# Antibody variants against the NrdR ATP-cone domain

The target is the ATP-cone domain of the transcriptional repressor NrdR from Deinococcus radiodurans.

Target sequence: LMVVKRSGVREAFNPDKLLRGLALASEKRPVEEAALRTFAYSFEDEVQGGEIPTEEIGRRAMTFLRPLDDVAYIRFASVYRDFDSLER

Starting antibody Fv, with each chain numbered sequentially: VH: QVQLQQSGPRLVRPSQTLSLTCAISGDSITNDLAAWSWIRQSPSRGLEWLGRTFYEEGFHNKYAVSVESRITVNPDTSRNQFTLQLNSVTPEDTALYYCARIVLDPSTQELSFYWGQGTLVTVSS VL: QSALTQPASVSGSPGQSITISCTGTSSNIGGNDAVHWYQQHPDKAPKVLLYEVDNRPSGVSSRFSGSKSGNTASLTISGLQAEDQADYHCQSDDANTGYVFGGGTKLTVL

Backbone model:
């Protein structure tokens, strides 16, 4: 699975990178670590076509967090609205 | 400065609907870094969170299980306010009602907590 | 009944340290760090002292500190002062029911 950044650069999807971003936003919040891991690691199986834009990864992560915890969602959204934040 | 100004009736009859309004100044109800809550306080039950709303492509509500069958939180973007509606009230709903705001400061990543002044609502015949 | 258990009252003399406990379950205090402490003076709205166990907002004295272990969170007030006389409330996020509060603790400064 390849991630396509706004610049057009492609890189391999790293589920641990997504998991770290989700975990940081959920720090101290009532969000099960296992749920974050399941989401991050099942992500490639649900994406067809072998490519996904960076912004779509963020949108799906926010949709996943929305029912779980409002502060975790708000924290993730505040960082992810910077399109390149997941590259860290 | 952000302020939360509450209004609404102070006496409600049993079986009727309690309706309170929280008007927001210094911020927008559509601020997507904020969540907006209703909380009440009574001598017998102490503080109770009732519900909250936040904006993300529309409003998303969550309610305390204890009241979820009777409560609605109604945001109003044109008036920059949000309303608590609690149906079928009983004397046990007599309480001091607060609206509250939790907001993230994106530059410091700190949370800030704001409360309205409180509205005492008595439910009796 | 409150979902979280706090002592009804605590007292101390000026200059002492006191600790207020807040005990819950694995579905709230034991399960996450979304634990907040509020100070409430008579006829006033609650004011946050600590959020997420031990984060102190700007303007809150460093005399207030927090911790948790297992299902119990603790608020410690060092160097007790007369203006600390107030009610203190803990809050947690319960996985099943939403946000929950303790019954409150009245602190008397002797």
């Amino acid at each position: 699975l390849m991630v396509v950044k706004r610049s057009g650069v492609r890189e391999a999807f790293n589920p641990d990178k997504l998991l770290r971003g989700l975990a940081l936003a959920s720090e101290k919040r009532p969000v099960e670590e296992a749920a974050l891991r399941t989401f991050a690691y099942s992500f490639e199986d649900e994406v067809q076509g072998g490519e996904i834009p960076t912004e779509e990864i963020g949108r799906r992560a926010m949709t996943f967090l929305r029912p779980l915890d409002d502060v975790a969602y708000i924290r993730f959204a505040s960082v992810y609205r910077d399109f390149d934040s997941l590259e860290r | 400065q952000v302020q939360l100004q509450q209004s609404g009736p102070r006496l409600v009859r049993p079986s009727q609907t309690l309706s309170l309004t929280c008007a927001i100044s210094g911020d927008s109800i559509t601020n997507d870094l904020a969540a907006w809550s209703w909380i009440r306080q009574s001598p017998s039950r102490g503080l109770e969170w009732l519900g909250r709303t936040f904006y993300e492509e529309g409003f998303h509500n969550k309610y305390a299980v204890s009241v979820e069958s009777r409560i609605t939180v109604n945001p109003d973007t044109s008036r920059n306010q949000f309303t608590l509606q609690l149906n079928s009230v009983t004397p046990e709903d007599t309480a001091l009602y607060y609206c509250a705001r939790i907001v993230l400061d994106p530059s410091t990543q700190e949370l800030s907590f704001y409360w309205g002044q409180g509205t005492l609502v008595t439910v009796s015949s | 009944q409150s979902a979280l258990t706090q002592p009804a009252s605590v007292s101390g003399s000026p200059g002492q340290s006191i600790t207020i406990s807040c005990t819950g379950t694995s579905s709230n205090i034991g399960g996450n760090d979304a634990v907040h402490w509020y100070q409430q003076h008579p006829d006033k709205a609650p004011k946050v002292l600590l959020y997420e166990v031990d984060n102190r907002p700007s303007g809150v004295s460093s005399r207030f500190s927090g911790s948790k272990s297992g299902n119990t969170a603790s608020l410690t007030i060092s160097g007790l002062q007369a203006e600390d006389q107030a009610d203190y409330h803990c809050q947690s996020d319960d996985a099943n029911t939403g946000y929950v509060f303790g019954g409150g603790t009245k602190l008397t400064v002797l």

All structures and binding effects here are model predictions, so experiments might show something different.

## What does light D33W do?

Predicted affinity decreases. In the starting design, our first baseline, light Asp33 in CDR-L1 lies against target Lys28, and their backbones share a hydrogen bond. Tryptophan may be too bulky for this close approach, but the design has no reliable pose to check.

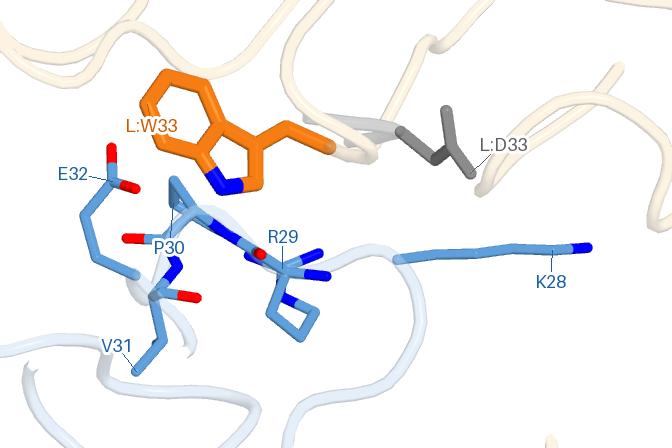
Light D33W beside target Lys28 through Glu32, with the old side chain gray, the new one orange and target residues blue. These views use one predicted model apiece and draw its polar contacts as dashes; the description keeps to bonds found in a majority of the models.

## How does light D54Q fare?

It ranks worse. Light Asp54 in CDR-L2 forms a salt bridge with target Lys28, which neutral glutamine cannot do. The missing charge is a likely cause, though the new pose is uncertain.

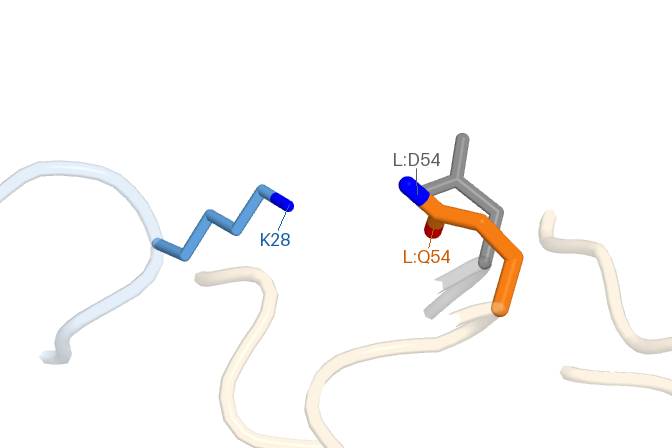
Light D54Q with target Lys28.

## What comes of heavy A35V?

Computed binding goes up, and this design becomes the baseline. Heavy Ala35 in CDR-H1 only grazes target Asp70 and Ile74, while valine packs against Asp70. Its branched side chain probably fills a small gap.

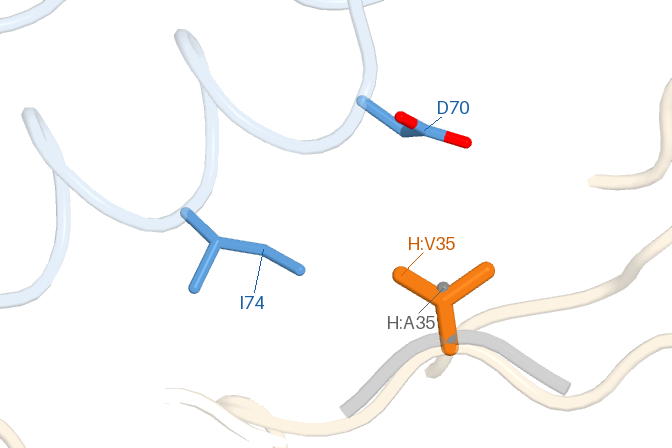
Heavy A35V with target Asp70 and Ile74.

## How does heavy L104Q compare?

Predicted affinity decreases sharply. Heavy Leu104 in CDR-H3 rests on target Ile74 and Arg75. Glutamine is similar in size but polar, so this patch seems to need a hydrophobic partner. The new contacts cannot be modelled with confidence.

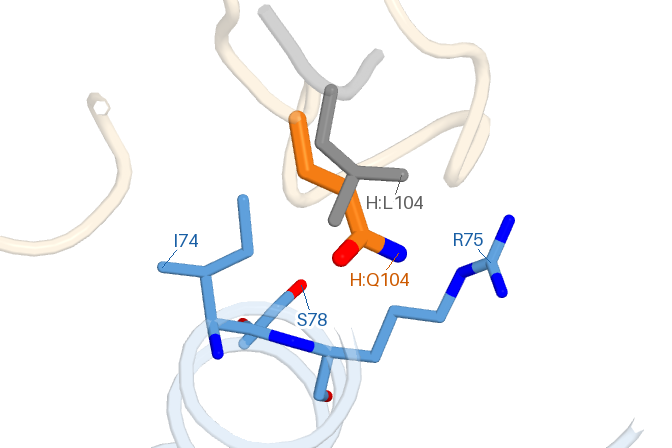
Heavy L104Q with target Ile74, Arg75 and Ser78.

## What about light Y51W?

The design underperforms in silico. Light Tyr51, a framework residue, only brushes target Arg75, and tryptophan does the same. The contacts do not explain the drop.

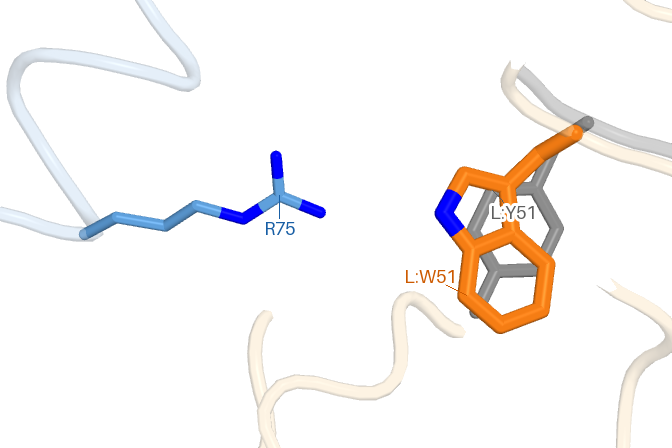
Light Y51W with target Arg75.

## What does heavy P106A do?

The ranking stays about the same, so the baseline is kept. Both proline and alanine at this CDR-H3 position make only glancing contact with target Ser78, suggesting that the ring contributes little.

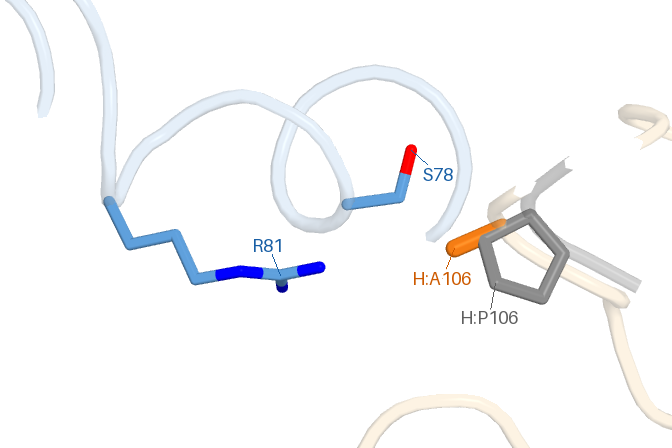
Heavy P106A with target Ser78 and Arg81.

## How does light D33Y fare?

Computed binding goes down. Light Asp33 sits against target Lys28 in the baseline, while the tyrosine design yields no dependable pose. As with tryptophan, the cost could come from added bulk or from losing a negative charge beside the lysine.

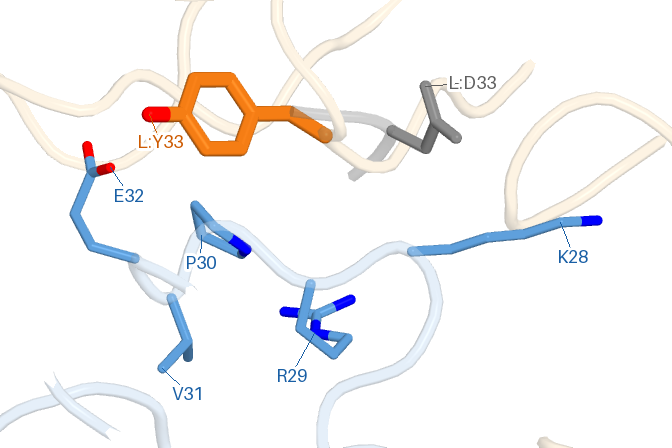
Light D33Y with target Lys28 through Glu32.

## What comes of heavy L111F?

This design ranks worse. Heavy Leu111 in CDR-H3 contacts target Val71, and phenylalanine reaches Arg75 too. Elsewhere, light Asp93 gains a salt bridge with target Arg29, but heavy Val35 loses its packing against target Asp70. The larger ring may shift the fit at a cost that outweighs the added contacts.

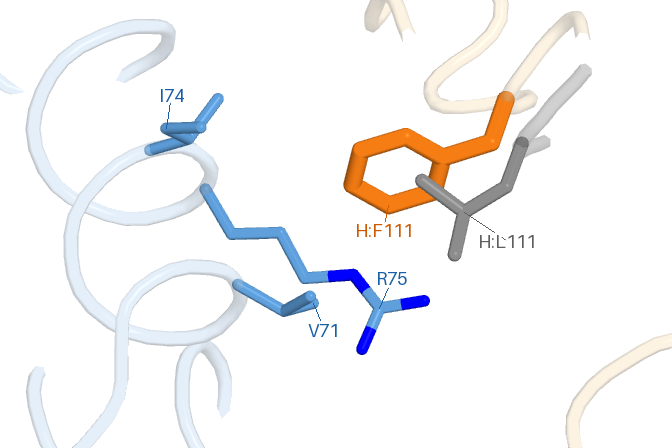
Heavy L111F with target Val71, Ile74 and Arg75.

## How does heavy L104F compare?

Predicted affinity is essentially unchanged, and leucine stays. Phenylalanine keeps the contacts with target Ile74 and Arg75 and adds Ser78, which now meets heavy Pro106 instead of heavy Leu33. Set beside the glutamine result, this suggests that hydrophobicity matters more here than exact shape.

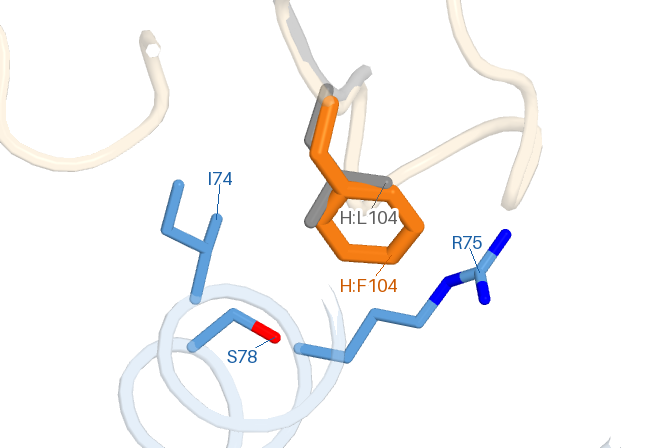
Heavy L104F with target Ile74, Arg75 and Ser78.

## What about light D54Y?

It underperforms the baseline in silico. Tyrosine gives up the salt bridge to target Lys28 and finds no lasting contact, again pointing to the value of the charge.

Although light Asp93 gains a salt bridge with target Arg29, other contacts disappear: the salt bridge from heavy Asp32 to target Arg81, the packing of heavy Leu33 against target Ile74, and a backbone hydrogen bond between light Glu52 and target Lys28.

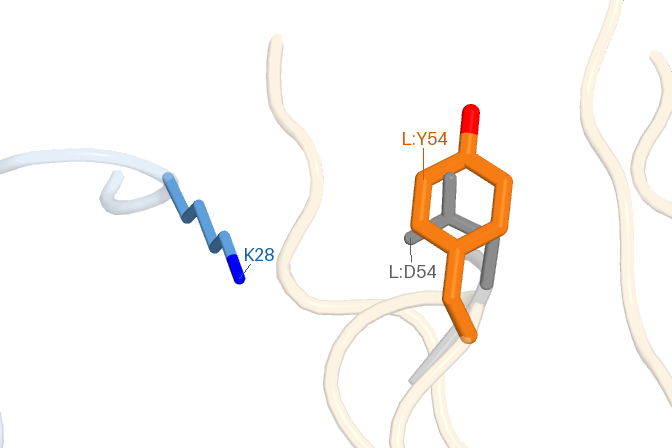
Light D54Y with target Lys28.

## What does heavy R52K do?

Computed binding holds about level, and arginine is retained. Heavy Arg52 in CDR-H2 both packs against target Asp70 and forms a salt bridge with it. Lysine preserves only the bridge, so the positive charge appears to be the important part.

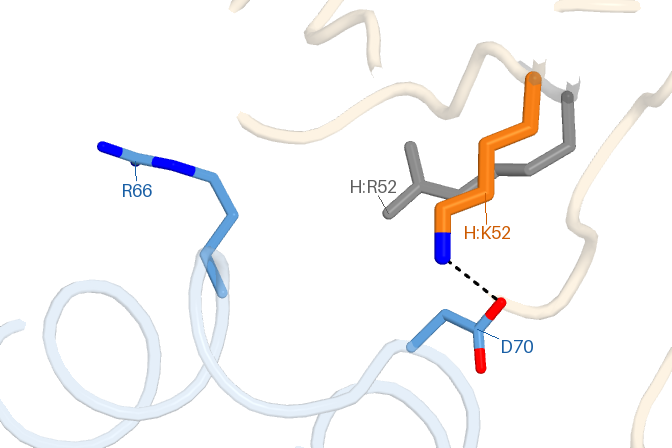
Heavy R52K with target Arg66 and Asp70.

## How does heavy F54I fare?

Predicted affinity increases, and the mutation joins heavy A35V in the baseline. Heavy Phe54 in CDR-H2 lies against target Asp70 and Tyr73; isoleucine keeps both and adds Arg66.

The smaller, branched side chain may let its neighbors settle closer. Heavy Leu33 now meets target Ala77, heavy Val35 meets target Ile74, and heavy Arg52 hydrogen-bonds to the backbone of target Arg66. Light Glu52, however, loses its backbone hydrogen bond to target Lys28.

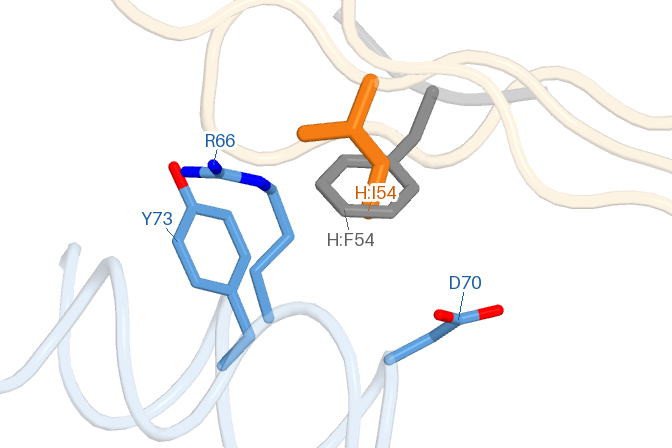
Heavy F54I with target Arg66, Asp70 and Tyr73.

## What comes of heavy S112E?

The ranking hardly moves, and the mutation is not kept. Neither serine nor glutamate at this CDR-H3 position makes consistent contact with the target, so the added charge presumably has no partner.

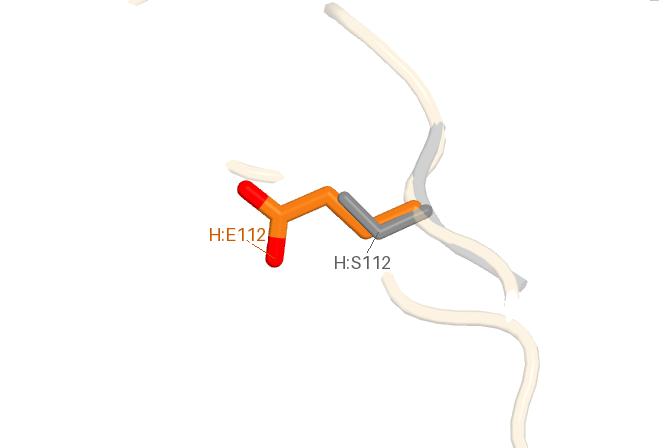
Heavy S112E, with no target residue near enough to draw.

## How does heavy I54K compare?

Computed binding goes down. Isoleucine contacts target Arg66, Asp70 and Tyr73, whereas lysine keeps only Tyr73. Heavy Val35 comes off target Ile74, and hydrogen bonds are lost from heavy Lys62 to the target Pro67 backbone and from light Tyr99 to target Asp70, though light Glu52 regains its bond to target Lys28. Even with acidic Asp70 nearby on the target, this site seems to prefer a nonpolar side chain.

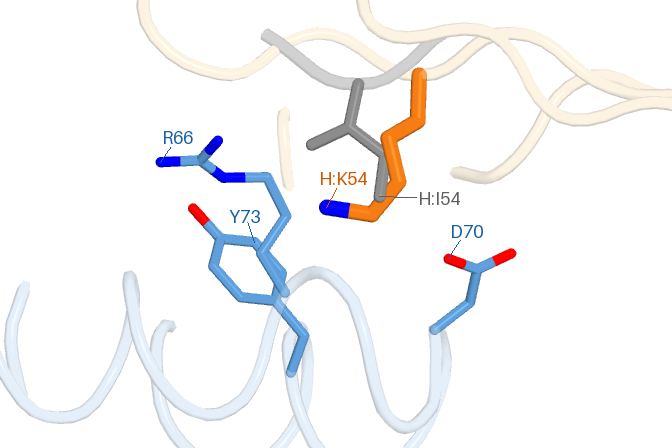
Heavy I54K with target Arg66, Asp70 and Tyr73.

## What about light D94T?

The design ranks far better and becomes the baseline. Light Asp94 in CDR-L3 has no stable target contact, and threonine merely skims target Pro30, so the effect is probably indirect.

Light Asn96 gains a backbone-to-backbone hydrogen bond with target Leu68, and light Thr97 bonds to the backbone of target Pro67. Light Asp93 shifts from target Pro30 to Arg29 and no longer sits near the like charge of target Asp69. Threonine may allow a loop shape that pairs better and relieves repulsion.

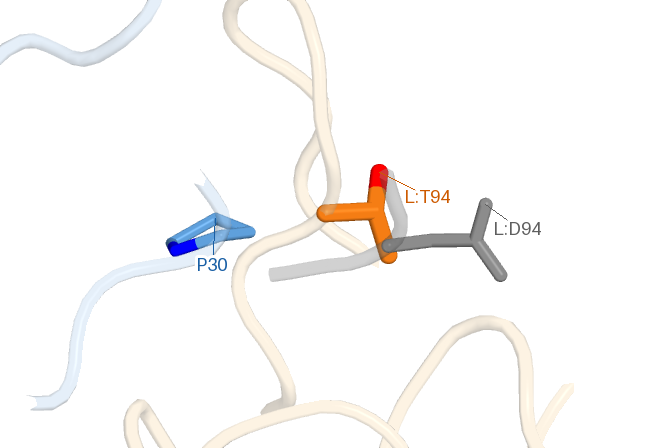
Light D94T with target Pro30.

## What does heavy D32S do?

Predicted affinity stays about level, so aspartate remains. Heavy Asp32 in CDR-H1 forms a salt bridge with target Arg81, and serine replaces it with a hydrogen bond. A neutral polar partner apparently serves about as well.

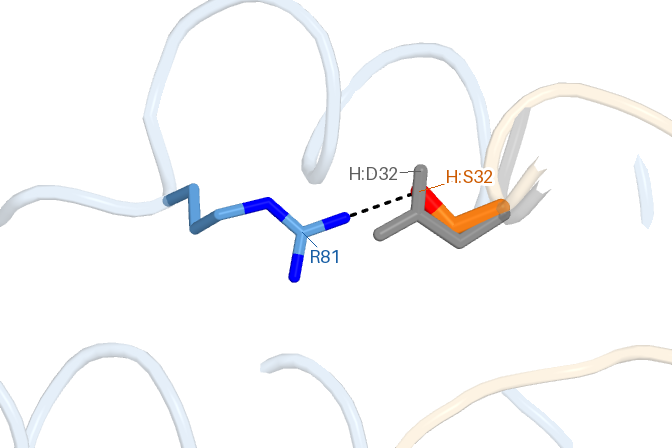
Heavy D32S with target Arg81.

## How does light D93A fare?

It roughly ties with the baseline in silico and is not carried forward. Light Asp93 lies against target Arg29 and forms a salt bridge with it, while alanine rests on target Pro30. The new packing may offset the loss, or the bridge may be worth little.

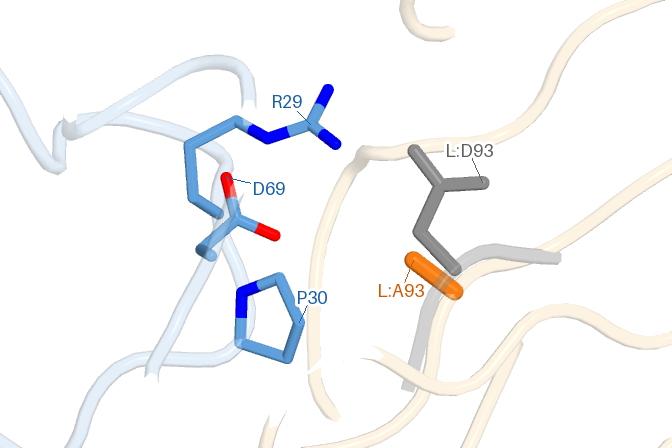
Light D93A with target Arg29, Pro30 and Asp69.

## What does this target want from a binder?

The best design combines heavy A35V, heavy F54I and light D94T. It ranks far better than the start, and its interface is predicted with confidence.

Final sequence: VH: QVQLQQSGPRLVRPSQTLSLTCAISGDSITNDLAVWSWIRQSPSRGLEWLGRTIYEEGFHNKYAVSVESRITVNPDTSRNQFTLQLNSVTPEDTALYYCARIVLDPSTQELSFYWGQGTLVTVSS VL: QSALTQPASVSGSPGQSITISCTGTSSNIGGNDAVHWYQQHPDKAPKVLLYEVDNRPSGVSSRFSGSKSGNTASLTISGLQAEDQADYHCQSDTANTGYVFGGGTKLTVL

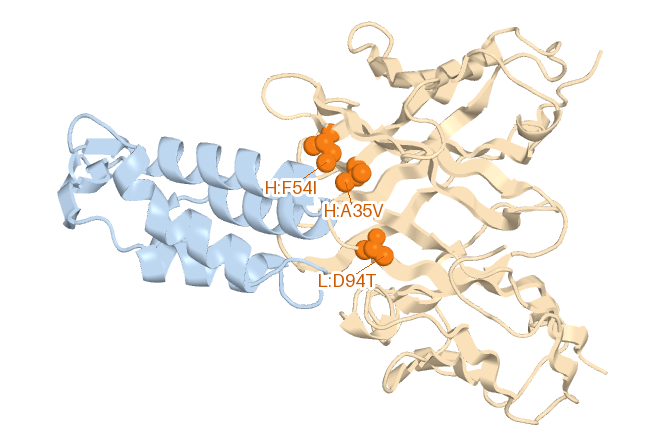
The final complex, with the target pale blue, the binder pale orange and side chains that differ from the start as orange spheres.

Along the target's helical surface, the predictions favor hydrophobic side chains of fitting size: valine at heavy 35, isoleucine at heavy 54, leucine or phenylalanine at heavy 104, and leucine at heavy 111. Target Asp70 pairs with either arginine or lysine at heavy 52, and target Arg81 accepts aspartate or serine at heavy 32.

Near the target's Lys28 loop, they favor aspartate at light 33 and light 54, although the latter's salt bridge is not among the final model's contacts. Threonine at light 94 is strongly preferred to aspartate, probably because it helps CDR-L3 reach the backbone of target Pro67 and Leu68.

The predictions argue against glutamine at heavy 104 above all, and also against lysine at heavy 54, loss of the charge at light 54, and larger aromatic side chains at light 33, light 51 and heavy 111.